The target is inosine-5-monophosphate dehydrogenase from Candidatus Thermoplasmatota, an enzyme of guanine nucleotide synthesis; the sequence may cover just one domain. The site combines an exposed strand, neighbouring hydrophobic side chains and a rim of charged residues.

Target sequence: MSGEVIVKEAMKTNLAIVKPDVSVLEAAKLMKKRKIGNVLVVEKKQPIGILTESDILKKVVAEGKNAKEIIVKDVMSTPIIVVDPYITLEEAMKTMGKCNVRRLPVIEKDELIGIITQKDISLISPVLHEISREWYDITVRDESHLKKQIFSGKCEDCGILSANLKNVEGRLLCEDCIDALKYEE

Starting minibinder, 64 residues: SPPPEEITESDFLRRFGDENIDDFRFMAENAREGKSELAVIFTHKGKVYKLFVRDNKVMIRQLN

Predicted structure:
């Protein structure tokens, strides 16, 4: 329940793994059998990439290629970010939000030992899911910093209650009153 | 596999070009903050490399 839980305690260890030189068809069959949307691509016990349903759709199917003839390493997602098993779930969620990823392979002593997902952490602690959203919003907010903030309360010109007031020169105004300023003549 | 070595931005650009420079810069930021809990694994010309942090420096090691 607390953010003191470490990744090793919550990670999945029954991993869906393929070698980089197997066909996309073989990997897709593993996804189907395991009812999962991605597999880890592993070479010499190291994760080197992730093959997702999106990779298959965009890089194989939409390109008109034959999944029997395409090998996983040629279409897998890279680079990948990997984590230490001893970080907290909170730190893992911050990383997922900051890097815009939903899962992190877990490596100890240069060996893949697990995978931690945003979904699994959110099932354990819904509070930690909000931390991931906050880190994503911080990244997006840099581009939207110039937008005016939205407030709730009474419009200072017309007096209606609104959940969509904007600060205009020190006054909280509703959208109708803001529009009226545009047409002053 | 070769032992890990420190790698600078100029060395990274010379060896790998622009393709993964943002991955290097992400790790350089972690190195300046003393954060060693993350690593990035990438491929270049069929070889696999790991970027990680040791002693506030970006380290690289070839995995295959």
């Amino acid at each position: 329940m607390s953010g003191e839980v470490i990744v090793k305690e919550a990670m999945k260890t029954n991993l869906a793994i393929v070698k980089p030189d197997v066909s996309v068809l073989e990997a897709a069959k593993l996804m189907k059998k395991r009812k999962i949307g991605n597999v880890l691509v592993v070479e010499k016990k190291q994760p080197i990439g992730i093959l997702t349903e999106s990779d298959i759709l965009k890089k194989v199917v939409a390109e008109g290629k034959n999944a029997k003839e395409i090998i996983v390493k040629d279409v897998m997602s890279t680079p990948i970010i990997v984590v230490d098993p001893y970080i907290t779930l909170e730190e893992a969620m911050k990383t997922m939000g900051k890097c815009n990823v939903r899962r992190l392979p877990v490596i100890e002593k240069d060996e893949l030992i697990g995978i931690i997902t945003q979904k699994d952490i959110s099932l354990i602690s819904p509070v930690l899911h909000e931390i991931s959203r906050e880190w994503y919003d911080i990244t997006v907010r840099d581009e939207s910093h110039l937008k005016k903030q939205i407030f709730s309360g009474k419009c200072e010109d017309c007096g209606i209650l609104s959940a969509n007031l904007k600060n205009v020169e020190g006054r909280l105004l509703c959208e109708d009153c803001i529009d009226a300023l545009k047409y002053e003549e | 596999s070769p032992p890990p070595e420190e790698i600078t931005e100029s060395d990274f650009l010379r060896r790998f070009g622009d393709e993964n420079i943002d991955d290097f810069r992400f790790m350089a930021e972690n190195a300046r903050e003393g954060k060693s809990e993350l690593a990035v694994i990438f491929t270049h010309k069929g070889k696999v490399y790991k970027l990680f942090v040791r002693d506030n420096k970006v380290m690289i090691r070839q995995l295959n």

All structures and binding outcomes here come from computed models of the complex, not from measurements.

Target residues are always marked as such; all others belong to the binder. Initially, E37, A39 and I41 form backbone hydrogen bonds with target D84, V82 and I80, respectively, while K50 and R61 form salt bridges with target D110. Each variant is built on and compared with the working design, the best so far.

## Design 1

Problem: What's the predicted binding outcome of E37Y+A39Y+K50D?

Solution: A large reduction. The binder can no longer be placed reliably. The tyrosines may crowd the backbone pairing with target D84 and V82, and aspartate may repel target D110 where lysine attracted it, but their effects cannot be separated.

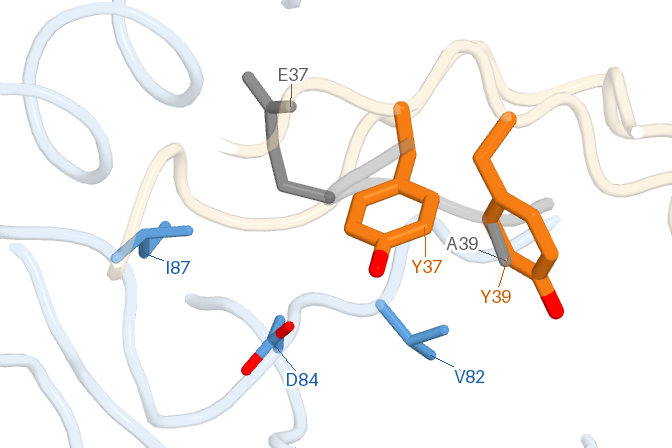
E37Y+A39Y laid onto the earlier pose near target V82, D84 and I87, with old side chains gray, new ones orange and target residues blue. The close-ups each come from a single predicted structure, whose polar contacts are dashed; a bond that most other predictions lack is treated as absent in the text.

## Design 2

Problem: Tag the N30L variant as better, worse or a tie.

Solution: A predicted tie. Neither asparagine nor leucine at this second-helix position keeps contact with the target, and the working design stands.

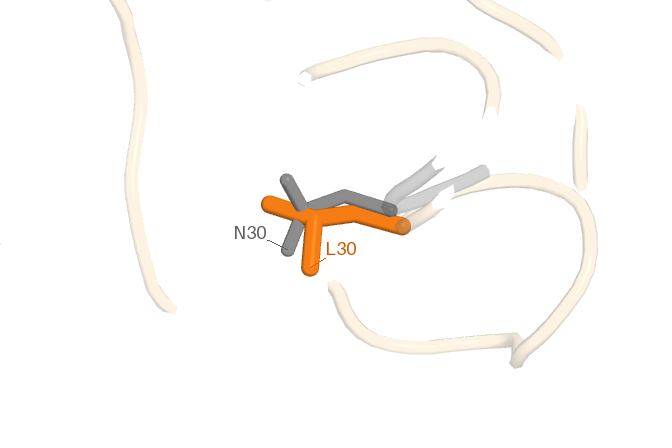
N30L, with no target residue close enough to draw.

## Design 3

Problem: Can I order I41T+F42Y+N64S without worrying about losing binding?

Solution: No, predicted binding drops sharply, and no dependable pose emerges. I41 lay against target P47 and V82, whereas F42 and N64 only grazed the target. The smaller, polar threonine is therefore a plausible but unproven cause.

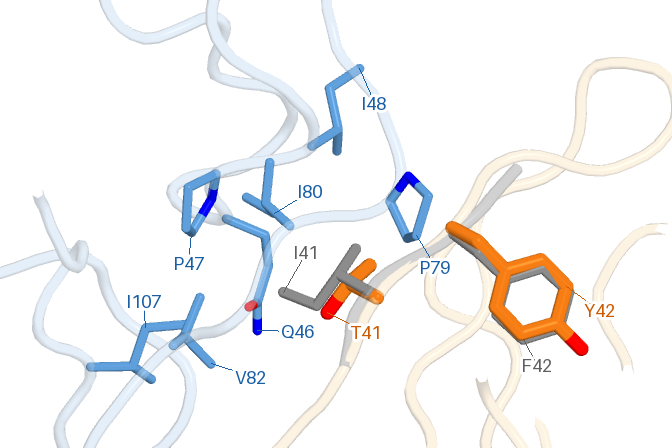
I41T+F42Y laid onto the earlier pose near target P47, P79, I80 and V82.

## Design 4

Problem: Is binding preserved in the N20Y+L38I+V48I variant?

Solution: Preserved and improved, by prediction. The loop tyrosine rests on target P79, which asparagine only brushed. In the second strand, binder I48 keeps valine's contact with target I48 and adds target E43, although I38 loosens against target V83 and T95. Elsewhere, F26 reaches target I81, E29 pairs with target K98, and E37 nears the like-charged target E91. Broader packing may explain the gain, and all three substitutions carry forward.

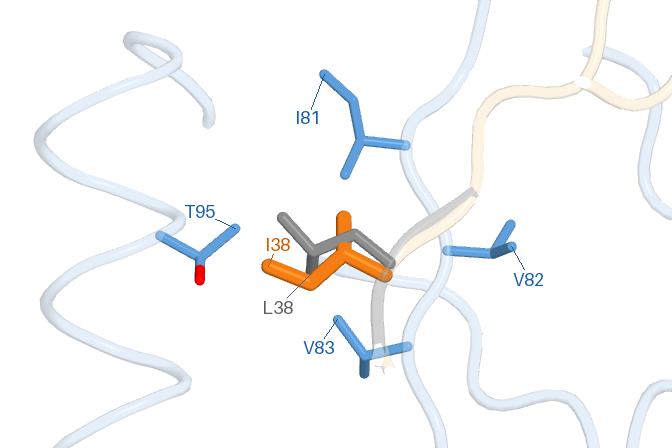
L38I beside target I81, V82, V83 and T95.

## Design 5

Problem: What's the binding outcome of Y20I+A39I+R61A?

Solution: A predicted reduction. Position 20 still meets target P79 and I39 adds packing against target V82, but A61 cannot form arginine's salt bridge with target D110. E37 also loses its backbone bond to target D84. Either loss could matter, and the set is dropped.

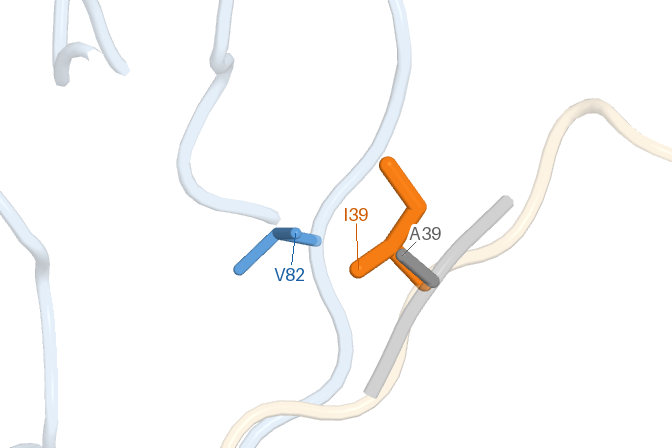
A39I beside target V82.

## Design 6

Problem: Is F26S+I48R better, worse or a tie?

Solution: Far worse, as modelled. Arginine gains a salt bridge with target E43 and a hydrogen bond to target Q46, but serine gives up phenylalanine's contacts with target I81 and C99, and E29 parts from target K98. Losing the aromatic ring may outweigh the new polar contacts, though neither substitution is tested alone.

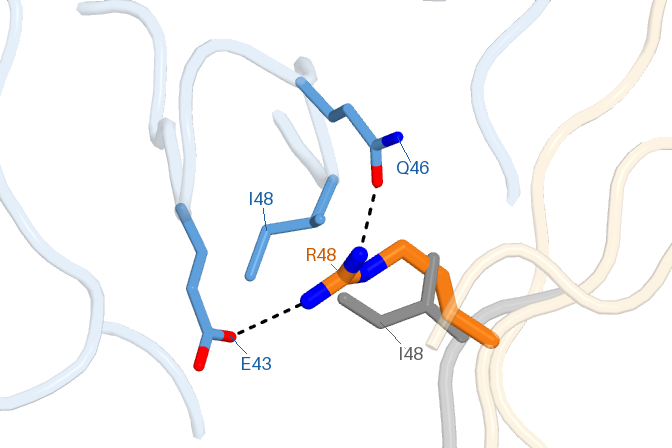
I48R beside target E43, Q46 and I48.

## Design 7

Problem: Can I order D11T+D23G and expect to keep binding?

Solution: Yes, binding is predicted to improve. Position 11 has no lasting target contact either way, and glycine touches target P79 less than aspartate did. Meanwhile I38, V40 and I48 gain packing against target T95, P79 and Q46, respectively, suggesting that the binder settles more closely. Both substitutions join the working design.

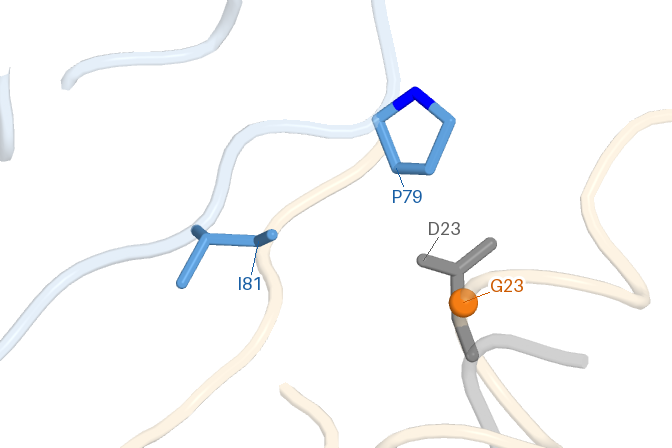
D23G beside target P79 and I81.

## Design 8

Problem: Is binding preserved in the A39L variant?

Solution: No, predicted binding is greatly reduced. Leucine keeps the backbone bond to target V82 and adds packing there, yet R61 loses target D110 and binder I48 loses target Q46. Extra bulk on this paired strand probably shifts the rest of the interface.

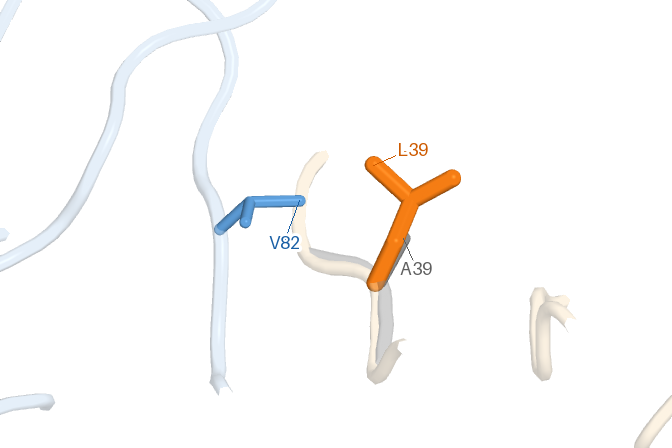
A39L beside target V82.

## Design 9

Problem: What's the binding outcome of L13R+F42Q+T43M?

Solution: No meaningful shift is predicted. Position 13 stays off the interface, while Q42 and M43 meet target P79 and target I48 as their predecessors did, suggesting tolerant positions. Binder I48 slips from target Q46, and nothing is carried forward.

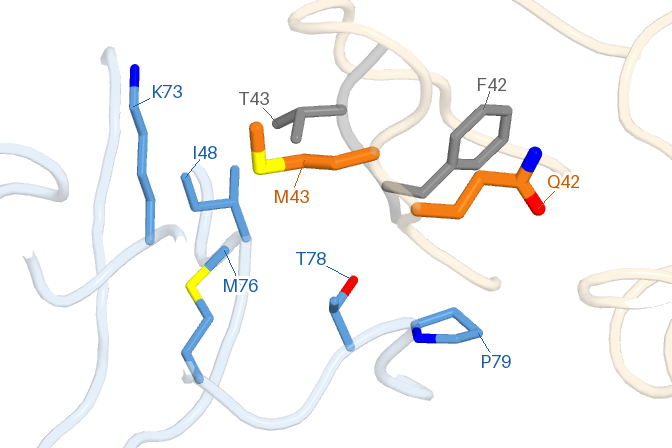
F42Q+T43M near target I48, M76, T78 and P79.

## Design 10

Problem: Tag V40Y+I41M as better, worse or a tie.

Solution: Far worse in prediction. Tyrosine adds target I81 to valine's contact with target P79. Methionine keeps the backbone bond but trades packing against target P47 and I48 for target I80. T43 also loses target I48, and K35 its salt bridge with target E91. Compact, branched side chains may fit this stretch better.

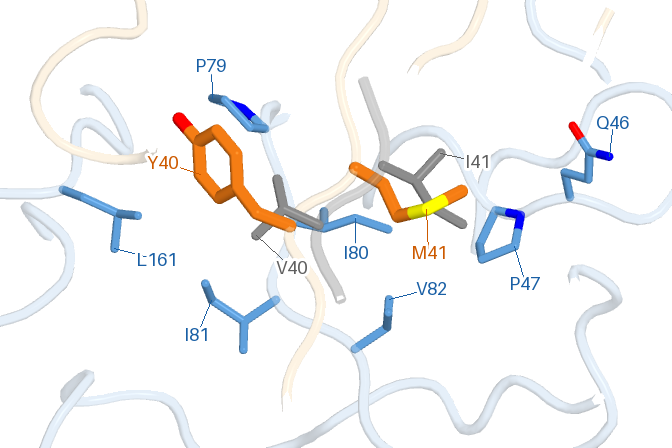
V40Y+I41M near target P47, P79, I80, I81 and V82.

## Design 11

Problem: Can I order D18N+K35A without risking binding?

Solution: No, binding is expected to drop. Position 18 makes no stable contact before or after. K35, despite lying near the positive target K98, formed a salt bridge with target E91 that alanine cannot, making it the likelier cause.

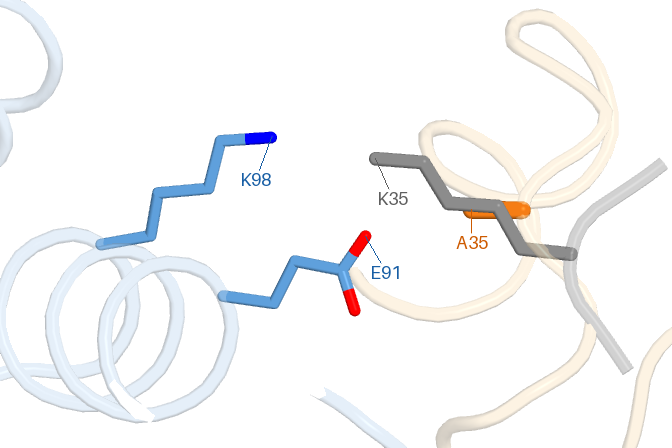
K35A near target E91 and K98.

## Design 12

Problem: Does the E37G variant preserve binding?

Solution: Yes, and predicted binding improves. Glycine sheds glutamate's packing against target D84 and I87 but keeps the backbone bond to target D84, while K35 now packs against target E91. Removing a negative charge near these acidic residues may help, as may a more flexible loop. E37G enters the working design.

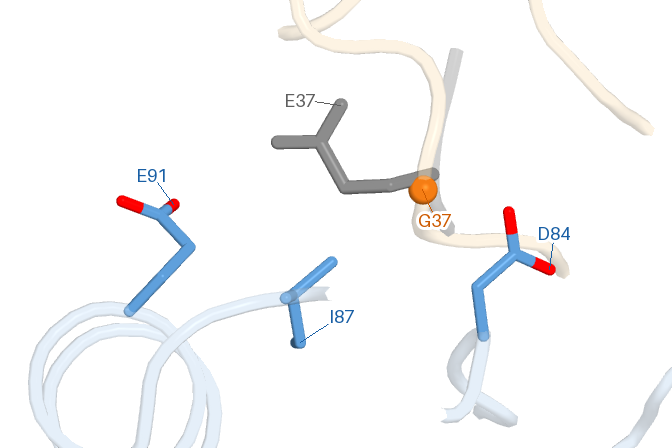
E37G near target D84, I87 and E91.

## Design 13

Problem: What's the binding outcome of Y20I?

Solution: No meaningful computed shift, so tyrosine stays. Isoleucine also lies against target P79, so an aromatic ring seems unnecessary. This points toward A39I or R61A as the trouble in design 5, although the background has since changed.

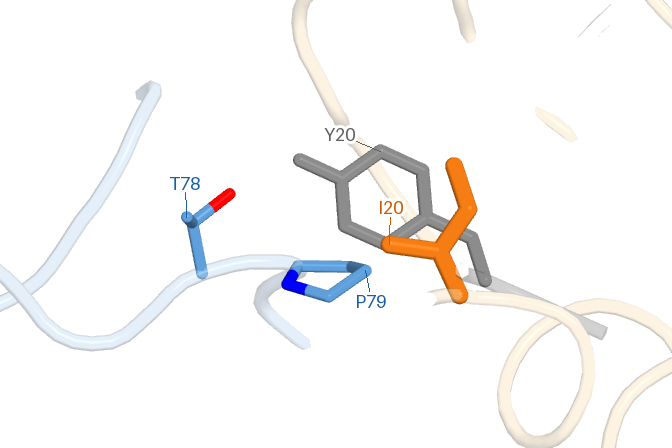
Y20I beside target T78 and P79.

## Design 14

Problem: Which tag fits N56G: better, worse or tie?

Solution: Tie, by prediction. Neither residue at this loop position engages the target. I38 loses contact with target T95 at no evident cost, and asparagine is retained.

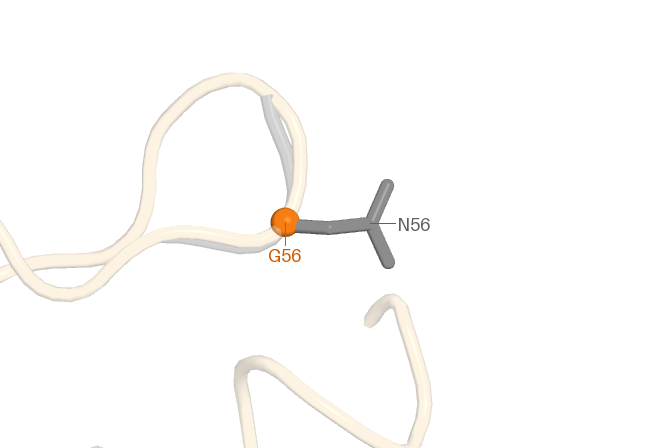
N56G, with the old binder laid onto the new pose and no target residue near enough to draw.

## Design 15

Problem: Can I order I38V without worrying about losing binding?

Solution: Yes, predicted binding holds steady. The shorter valine only skims target T95, and K35 loses its packing and salt bridge with target E91. The contacts do not explain why this costs so little, which tempers the reading of design 11. Isoleucine stays.

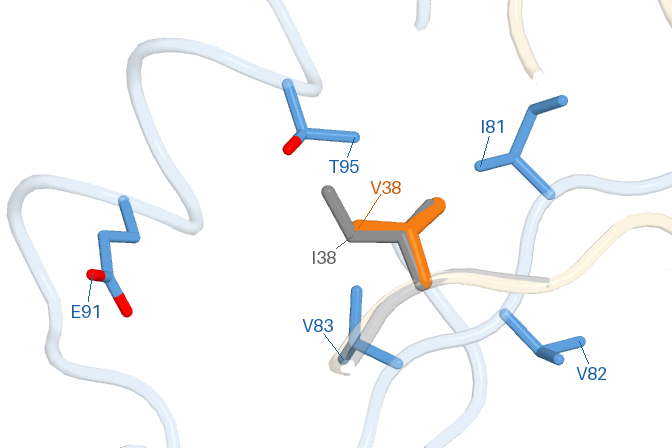
I38V near target I81, V83, E91 and T95.

## Design 16

Problem: Is binding preserved in the F42P+I48E variant?

Solution: No, modelled binding falls steeply, leaving the binder's position uncertain. F42 had rested on target P79, and binder I48 on target E43, Q46 and I48. Proline lacks a backbone amide hydrogen and may distort the strand, while glutamate may repel target E43.

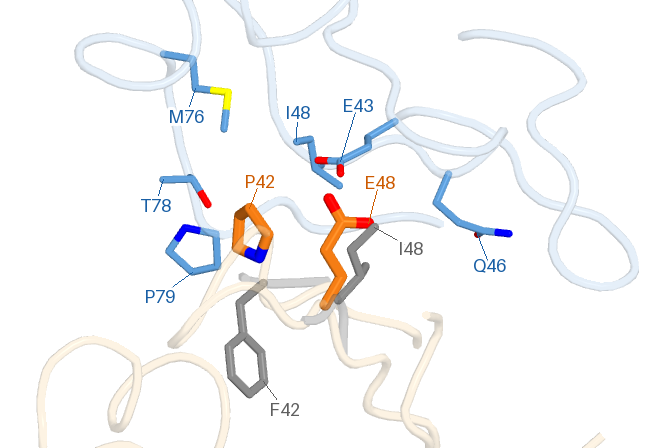
F42P+I48E laid onto the earlier pose near target E43, Q46, I48 and P79.

## Design 17

Problem: What's the binding outcome of I38Q+K50R?

Solution: No meaningful shift is expected. Glutamine replaces packing against target T95 with hydrogen bonds to target E91 and T95, and arginine maintains lysine's salt bridge with target D110. These look like even trades, and neither is kept.

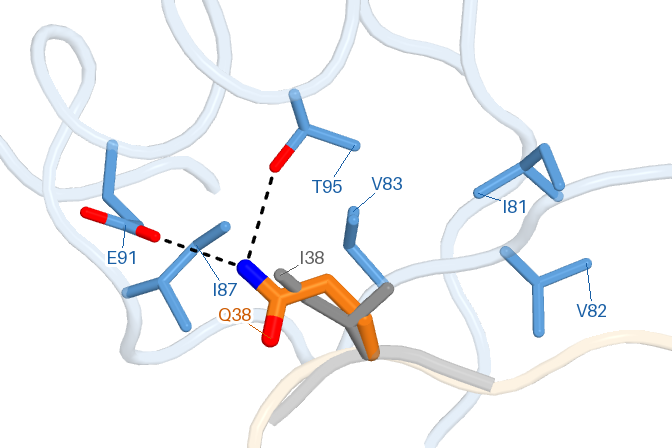
I38Q near target V83, I87, E91 and T95.

## What this target wants

The best overall is design 12, carrying D11T+N20Y+D23G+E37G+L38I+V48I, with predicted binding far better than at the start.

Final sequence: SPPPEEITESTFLRRFGDEYIDGFRFMAENAREGKSGIAVIFTHKGKIYKLFVRDNKVMIRQLN

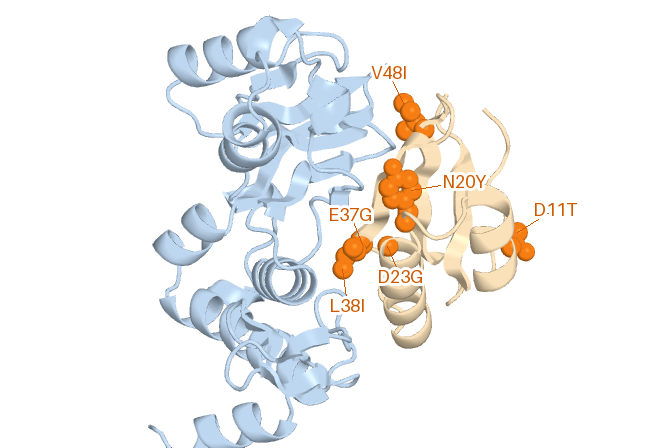
The final complex, with the target pale blue, the binder pale orange and side chains that differ from the start as orange spheres.

The predictions favor backbone pairing of binder positions 37, 39 and 41 with target D84, V82 and I80. Glycine suits 37, small alanine suits 39, and branched valine and isoleucine appear to suit 40 and 41. Hydrophobic packing surrounds this strand: tyrosine or isoleucine at 20 on target P79, F26 on target I81 and C99, and isoleucine at 48 against target E43, Q46 and I48. Glycine at 23 accompanies a gain, though only tested with D11T.

At the rim, the models favor complementary charges: positive residues at 50 and 61 for target D110, E29 for target K98 and, less certainly, K35 for target E91. Positions 38, 42 and 43 accept some polar as well as nonpolar side chains.

The clearest thing to avoid is bulk at 39. On the weaker evidence of combined substitutions, the predictions also disfavor proline at 42, acids at 48 or 50, and replacing F26 or I41. A new local contact seems worthwhile only if the rest of the interface stays in place.